Side-chain chemistry of a minibinder against an Activator of Hsp90 ATPase homologue domain

A binder for this site must cover nonpolar surface while accommodating the charges around it. The target, an Activator of Hsp90 ATPase homologue 1/2-like C-terminal domain-containing protein from Bacteroidota, presents small helical residues beside aromatic strand residues, with acidic and basic side chains nearby. All structures and binding effects described here are computed, and none is measured.

Target sequence: MIHRIVEKSIMIHVKPEIVWQVFTNARLTRQMGGEYVTDWKTGSAFGWKGLDGRMYTNGKILDLVPGKMIRHDLLNDCNSKEQTAVITYHFHEKQGSTLLQAREEIMYAVTEKQYREVSQGWNAALEAVKQIAEANNIP

Starting binder, 71 residues: RNYGDLKVKVKLLGEKEGGYKDLFVEIDGKKYVVEINAEDMDDATVYDYDTKEEVDSEDAKFFAKVHLAFR

Computed backbone of the complex, before any changes:
Amino acid sequence: MIHRIVEKSIMIHVKPEIVWQVFTNARLTRQMGGEYVTDWKTGSAFGWKGLDGRMYTNGKILDLVPGKMIRHDLLNDCNSKEQTAVITYHFHEKQGSTLLQAREEIMYAVTEKQYREVSQGWNAALEAVKQIAEANNIP
Amino acid sequence: RNYGDLKVKVKLLGEKEGGYKDLFVEIDGKKYVVEINAEDMDDATVYDYDTKEEVDSEDAKFFAKVHLAFR
């Protein structure tokens, strides 16, 4: 079985409650250029909508533990029945900070170039979450 | 930084050789093109959209990176 896994983590110097809001609070997600369209219930649709109003991803929430874990998939836009990735976020509290861990299981064959692009995307995504979370929690 | 009041538009303009992509980024009416290496996103250059001259904008880079990274 060929599937690739990208797993990245970042230390964010605010409590998990604030980091969680960077995903769930549209005022904060808009600072990253969009918002998630979902009702935050297991089984519901889950997708990223840009500030231009365009849906950029399509998926479902697979599992959710409020403040601690989000698992969702990505579905192929050309074939909405095909799962292309499973993504899991863990929000680990570390003495007033958060270790945010993200894991993507890629469900299709990728080239080394594509794998590097996914990896760089995760670096950028986690850094963006850190910047927004820390800017919106004034000590 | 409070980005919440900014009017931001981002659009992928095209892909180039070597893994580079060009993104249009408009922030409160200021227009940029960000040339960014999708395989190494610290490798990014920002240009003024109209003059084509290289300029400094960390905000333009930020929105370009996030646009490529959302899940």

The binder's helix lies against target M32, Y56, G121, A125, A128 and I132. Its terminal R71 forms a salt bridge with target E104, while binder loop residues A38, E39 and M41 meet target K113, R116, E117 and Q120. Every substitution is in the binder, and each variant is made from and compared with the template, the best design up to that point.

D40L+V66L is a far poorer predicted binder than the starting design. Binder D40 only grazes target Q120, and helical V66 rests on target M32. The variant has no reliably modelled pose, so neither leucine's contacts can be described and the loss cannot be assigned to either.

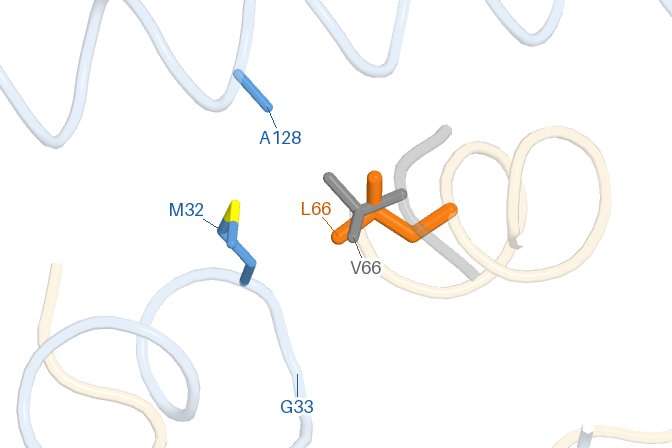
V66L near target M32, G33 and A128, with the old side chain gray, the new one orange and target residues blue. Throughout, dashed lines are the polar contacts of just the one model drawn; only those that persist from model to model count as bonds in the text.

F62I scores far below the template. The original ring projects from the binder helix onto target A128 and I132, and with isoleucine no dependable pose emerges. Since both residues are hydrophobic, shape probably matters: a side chain branched at its β-carbon may substitute badly for a flat ring.

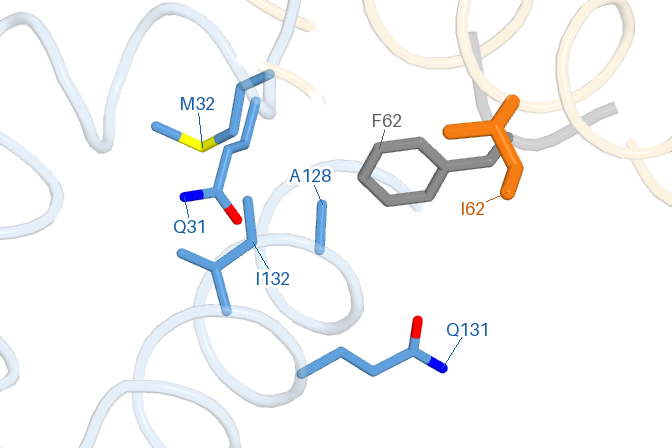
F62I with target Q31, M32, A128, Q131 and I132.

M41I is a much poorer predicted binder. Like methionine, the isoleucine lies against target Q120 and hydrogen-bonds to it through the backbone, and it also reaches target A124. These contacts do not explain the loss, although β-branching might strain the binder loop.

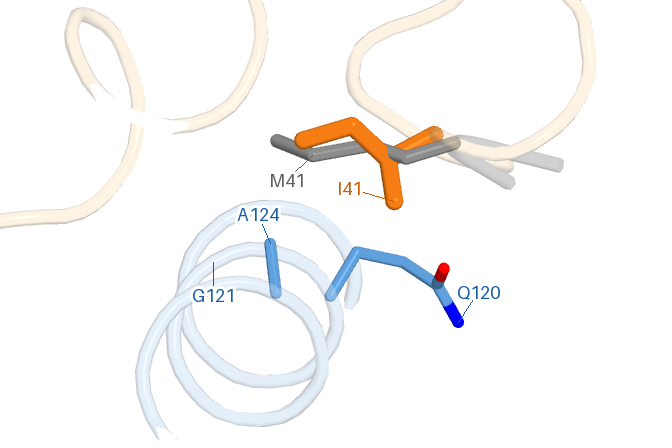
M41I with target Q120, G121 and A124.

Y3R scores above the template and replaces it. The tyrosine, in the binder's N-terminal loop, lies on target Q31 and I132, whereas arginine only brushes target R30, Q31 and L51. Binder N2 now meets target Q31 and binder F63 meets target L51, while binder E39 leaves target K113 and M41 loses its hydrogen bond. Any benefit seems indirect, perhaps from a resettling of neighbouring residues.

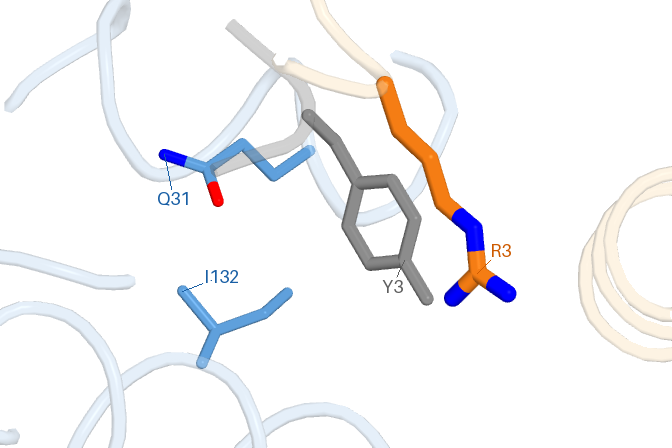
Y3R with target Q31 and I132.

K7D+V66M is a better predicted binder and becomes the template. Loop position 7 makes no lasting target contact with either residue. M66 keeps the contact with target M32 and extends to target A124 and A128, as a long, flexible side chain can over small alanines. Binder K65 and F70 gain target A124 and A125, respectively, while binder F62 leaves target A128. Methionine is the more visible explanation, but the substitutions are not tested separately.

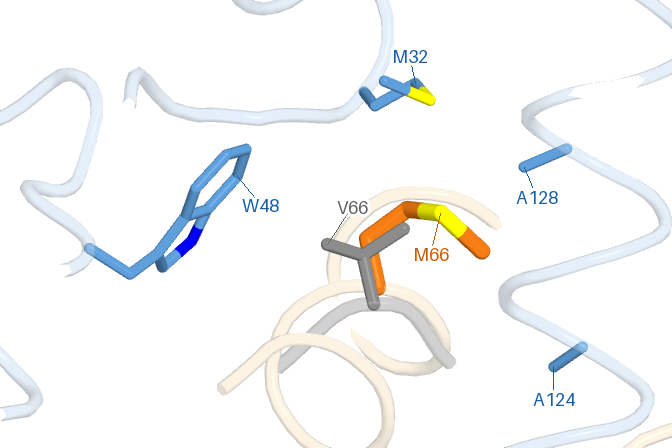
V66M with target M32, W48, A124 and A128.

With F63I+F70L, the score is essentially unchanged, and the template stays. Helical F63 covers target G33 and L51, whereas isoleucine makes no steady contact. At position 70, just past the binder helix, phenylalanine touches target M32, W48, A125 and A128, and leucine settles on target W48 and Y56. Binder F62 regains target A128, which may compensate. Neither replaced ring appears indispensable.

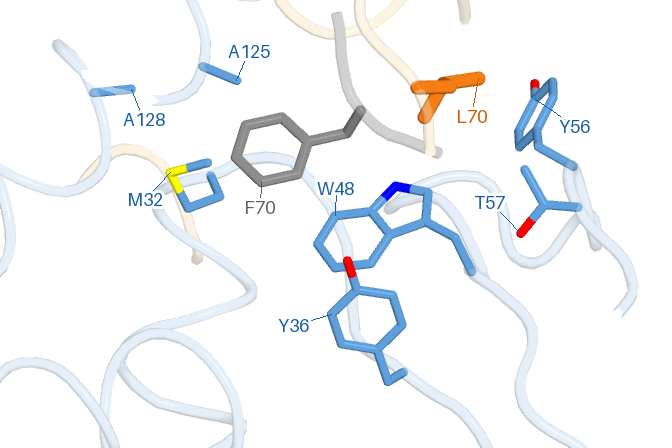
F70L with target M32, Y36, W48, Y56, T57, A125 and A128.

K9D+R71Q also scores level with the template and is set aside. In the binder's first strand, K9 lies against target D52; aspartate brings a like charge near it but forms a salt bridge with target R54. Q71 rests on target Y56, giving up the arginine's salt bridge to target E104 and backbone hydrogen bond to target Y36. Either those interactions contribute little or other changes offset their loss.

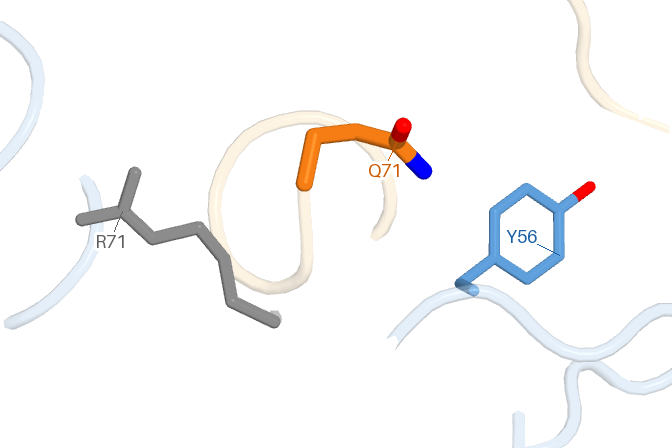
R71Q beside target Y56, with the old binder superimposed on the new pose.

A38K+D40N is a poorer predicted binder. Lysine contacts target E117 as alanine does, without forming a salt bridge, and position 40 still just skims target Q120. Binder K21 loses its salt bridge to target E117, and binder E39 and M41 lose packing against target R116 and Q120. The longer side chain may disturb this loop, although the asparagine could contribute.

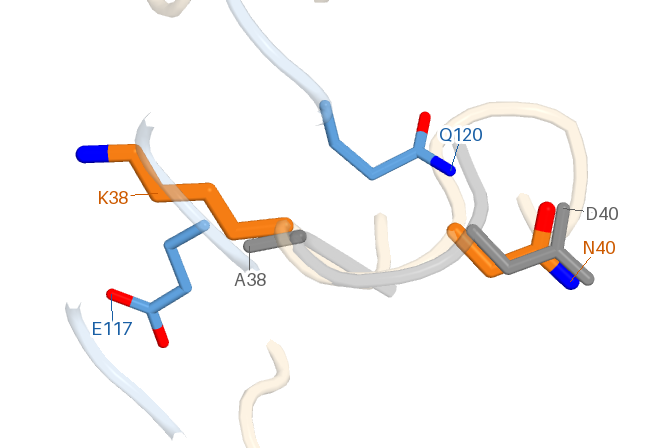
A38K+D40N with target E117 and Q120.

L6F+A38E scores below the template. Loop position 6 stays peripheral, exchanging a glancing contact with target L51 for one with target R30. E38 places a carboxylate against target E117, and the salt bridge from binder K21 disappears, as does the contact of binder F63 with target L51. Repulsion is plausible, but with lysine also present in a poorer variant, size may matter more than charge.

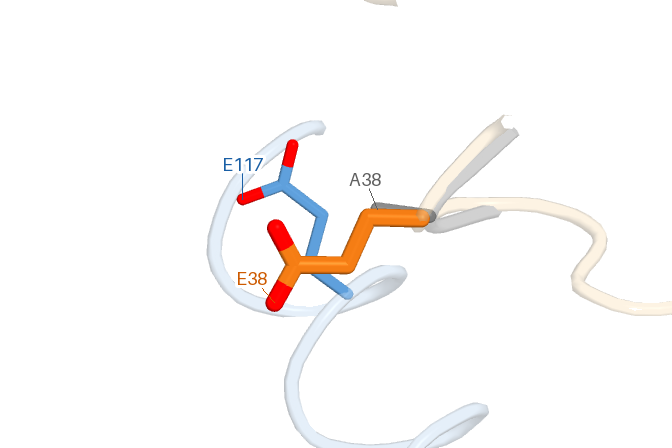
A38E with target E117.

For A38N+H67D, predicted binding is again poorer. N38 still meets target E117, and helical position 67 still meets target Y56, though now with a carboxylate that may suit an aromatic face less than histidine does. Binder K65, A69 and F70 lose contacts with target A124 or A125. Every replacement of A38 accompanies a decline, suggesting limited room, but each comes with another substitution.

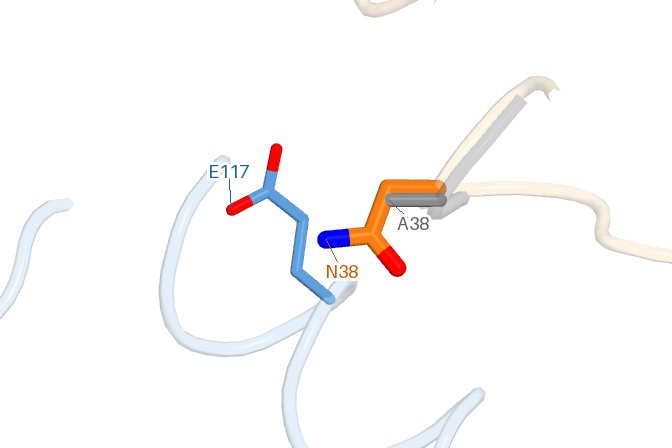
A38N with target E117.

R3N+F70T falls below the template in score. N3 lies more closely on target Q31 than arginine does. T70 touches only target Y56, abandoning the phenylalanine's contacts with target M32, W48, A125 and A128. Because the leucine variant retains W48 and holds its score, threonine may be too short and polar for this patch, though an effect of N3 cannot be excluded.

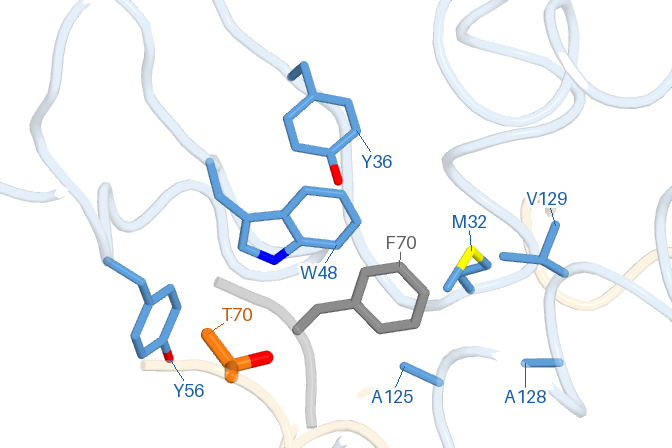
F70T with target M32, Y36, W48, Y56, A125, A128 and V129.

M41F+F70M is a better predicted binder and is carried forward as the template. M41 reaches only target Q120, whereas F41 spreads over target Q120, G121 and A124, where glycine and alanine leave room for a ring to approach the helix. M70 gives up target M32, A125 and A128 but lies on target W48 and Y56, a favourable setting for its polarizable sulfur. Binder F62 gains target Q31 and A128, and binder R71 gains target I87. The improvement belongs to the pair.

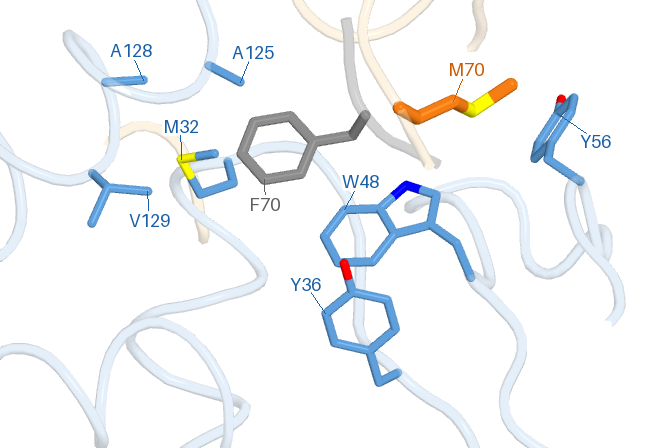
F70M with target M32, Y36, W48, Y56, A125, A128 and V129.

D40A leaves the score about where it is and is not retained. Both side chains barely reach target Q120, so the carboxylate appears dispensable at this edge of the interface.

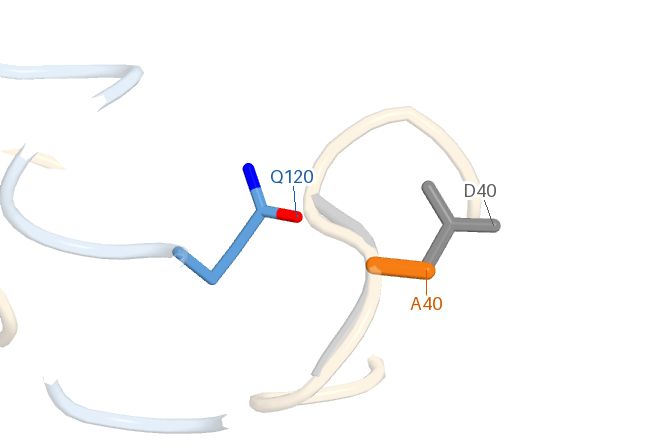
D40A with target Q120.

M70E scores below the template. Glutamate touches target W48 and hydrogen-bonds to it, but positions 70 and 67 of the binder both lose target Y56. The new bond probably cannot repay the lost packing and the cost of stripping water from a charge. This single substitution supports a preference for nonpolar side chains here.

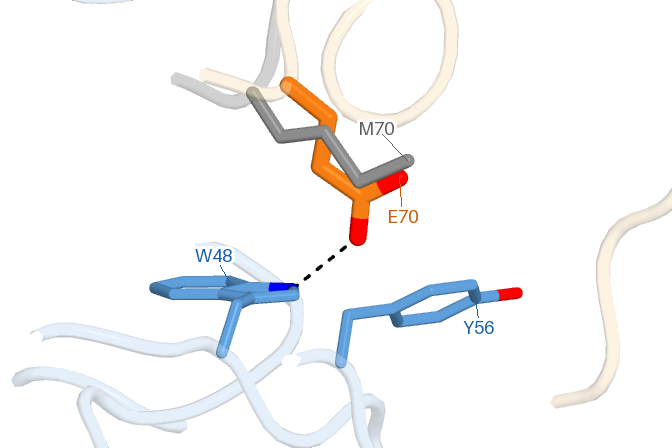
M70E with target W48 and Y56.

N2Q+L6Y is neither a better nor a poorer predicted binder, so the template stands. Q2 hydrogen-bonds to target Q31, against which N2 simply rests, and Y6 remains as marginal to target L51 as leucine is. Binder V8 gains a main-chain hydrogen bond with target D52. Such exposed bonds may add little because water offers equivalent partners.

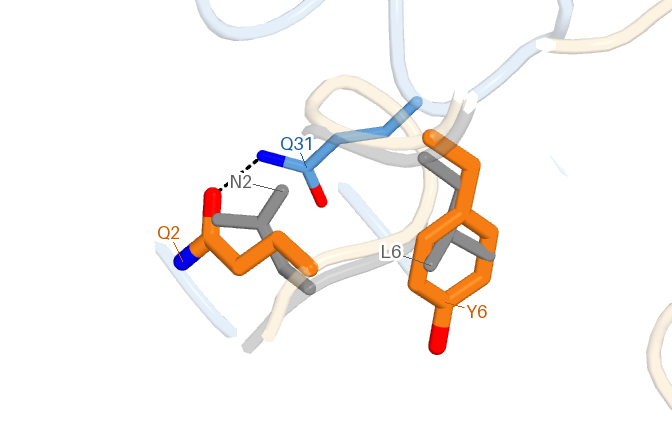
N2Q+L6Y with target Q31.

V8D+F62I scores far below the template. In the binder's first strand, V8 sits on target L51, which aspartate scarcely reaches. F62 covers target Q31, M32 and A128, whereas isoleucine only grazes target Q31, A128 and Q131. Binder G4 also loses its backbone hydrogen bond to target R30. The result agrees with that of F62I alone, so the separate cost of V8D is unknown.

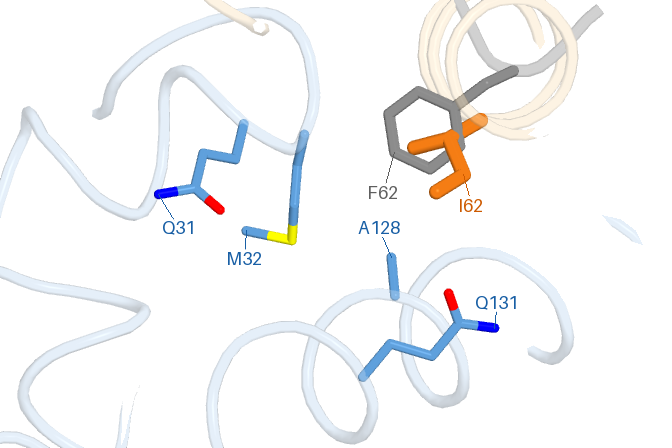
F62I with target Q31, M32, A128 and Q131.

E39M+F62H scores on a par with the template and is not adopted. M39 lies along target K113 and R116, removing both the salt bridge to R116 and the like-charge approach to target E117, effects that may cancel. H62 trades the phenylalanine's packing for a hydrogen bond to the backbone of target Q31. Given the results with isoleucine, position 62 may need a planar ring more than strong hydrophobicity.

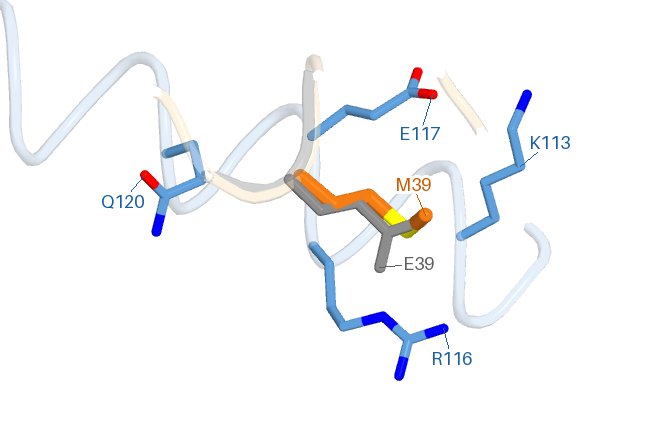
E39M with target K113, R116, E117 and Q120.

R3Y+G19S makes no appreciable difference to the score, and the template is kept. The restored tyrosine lies on target Q31, which binder F62 no longer contacts. S19, in the binder's second strand, brushes target E117 as well as the K113 that glycine skims. The earlier advantage of arginine thus appears to depend on context, unless serine masks its loss.

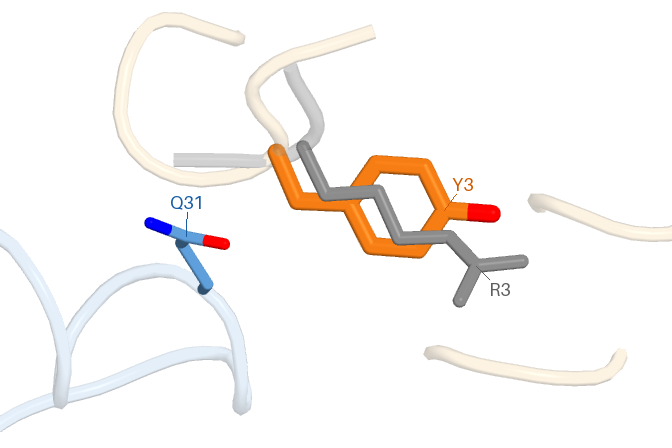
R3Y with target Q31.

The best design overall carries Y3R+K7D+M41F+V66M+F70M. It is a far better predicted binder than the starting design, and its interface is modelled with confidence.

Final binder: RNRGDLDVKVKLLGEKEGGYKDLFVEIDGKKYVVEINAEDFDDATVYDYDTKEEVDSEDAKFFAKMHLAMR

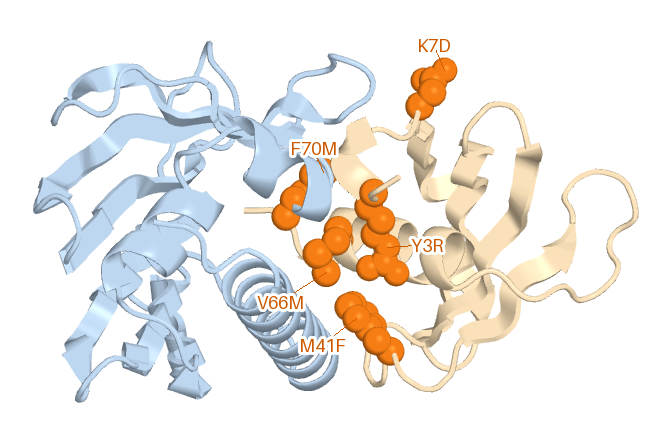
The final complex, with the target pale blue, the binder pale orange and side chains that differ from the start shown as orange spheres.

The predictions favour a largely nonpolar core carried by binder positions 41, 62, 66 and 70. They favour phenylalanine at 41 over target Q120, G121 and A124, a ring at 62 beside target Q31, M32 and A128, methionine at 66 across target M32, A124 and A128, and a sizeable nonpolar side chain at 70 against target W48 and Y56. Support for F41 and M66 comes only from paired substitutions.

Around this core, the predictions favour keeping alanine at binder position 38, next to the salt bridge between binder K21 and target E117. The salt bridges from binder E39 and R71 appear replaceable in the combinations tried, and added peripheral hydrogen bonds bring no computed gain. The clearest substitutions to avoid are isoleucine at 41 or 62 and glutamate at 70; threonine at 70, larger polar residues at 38 and the pair D40L+V66L are also disfavoured.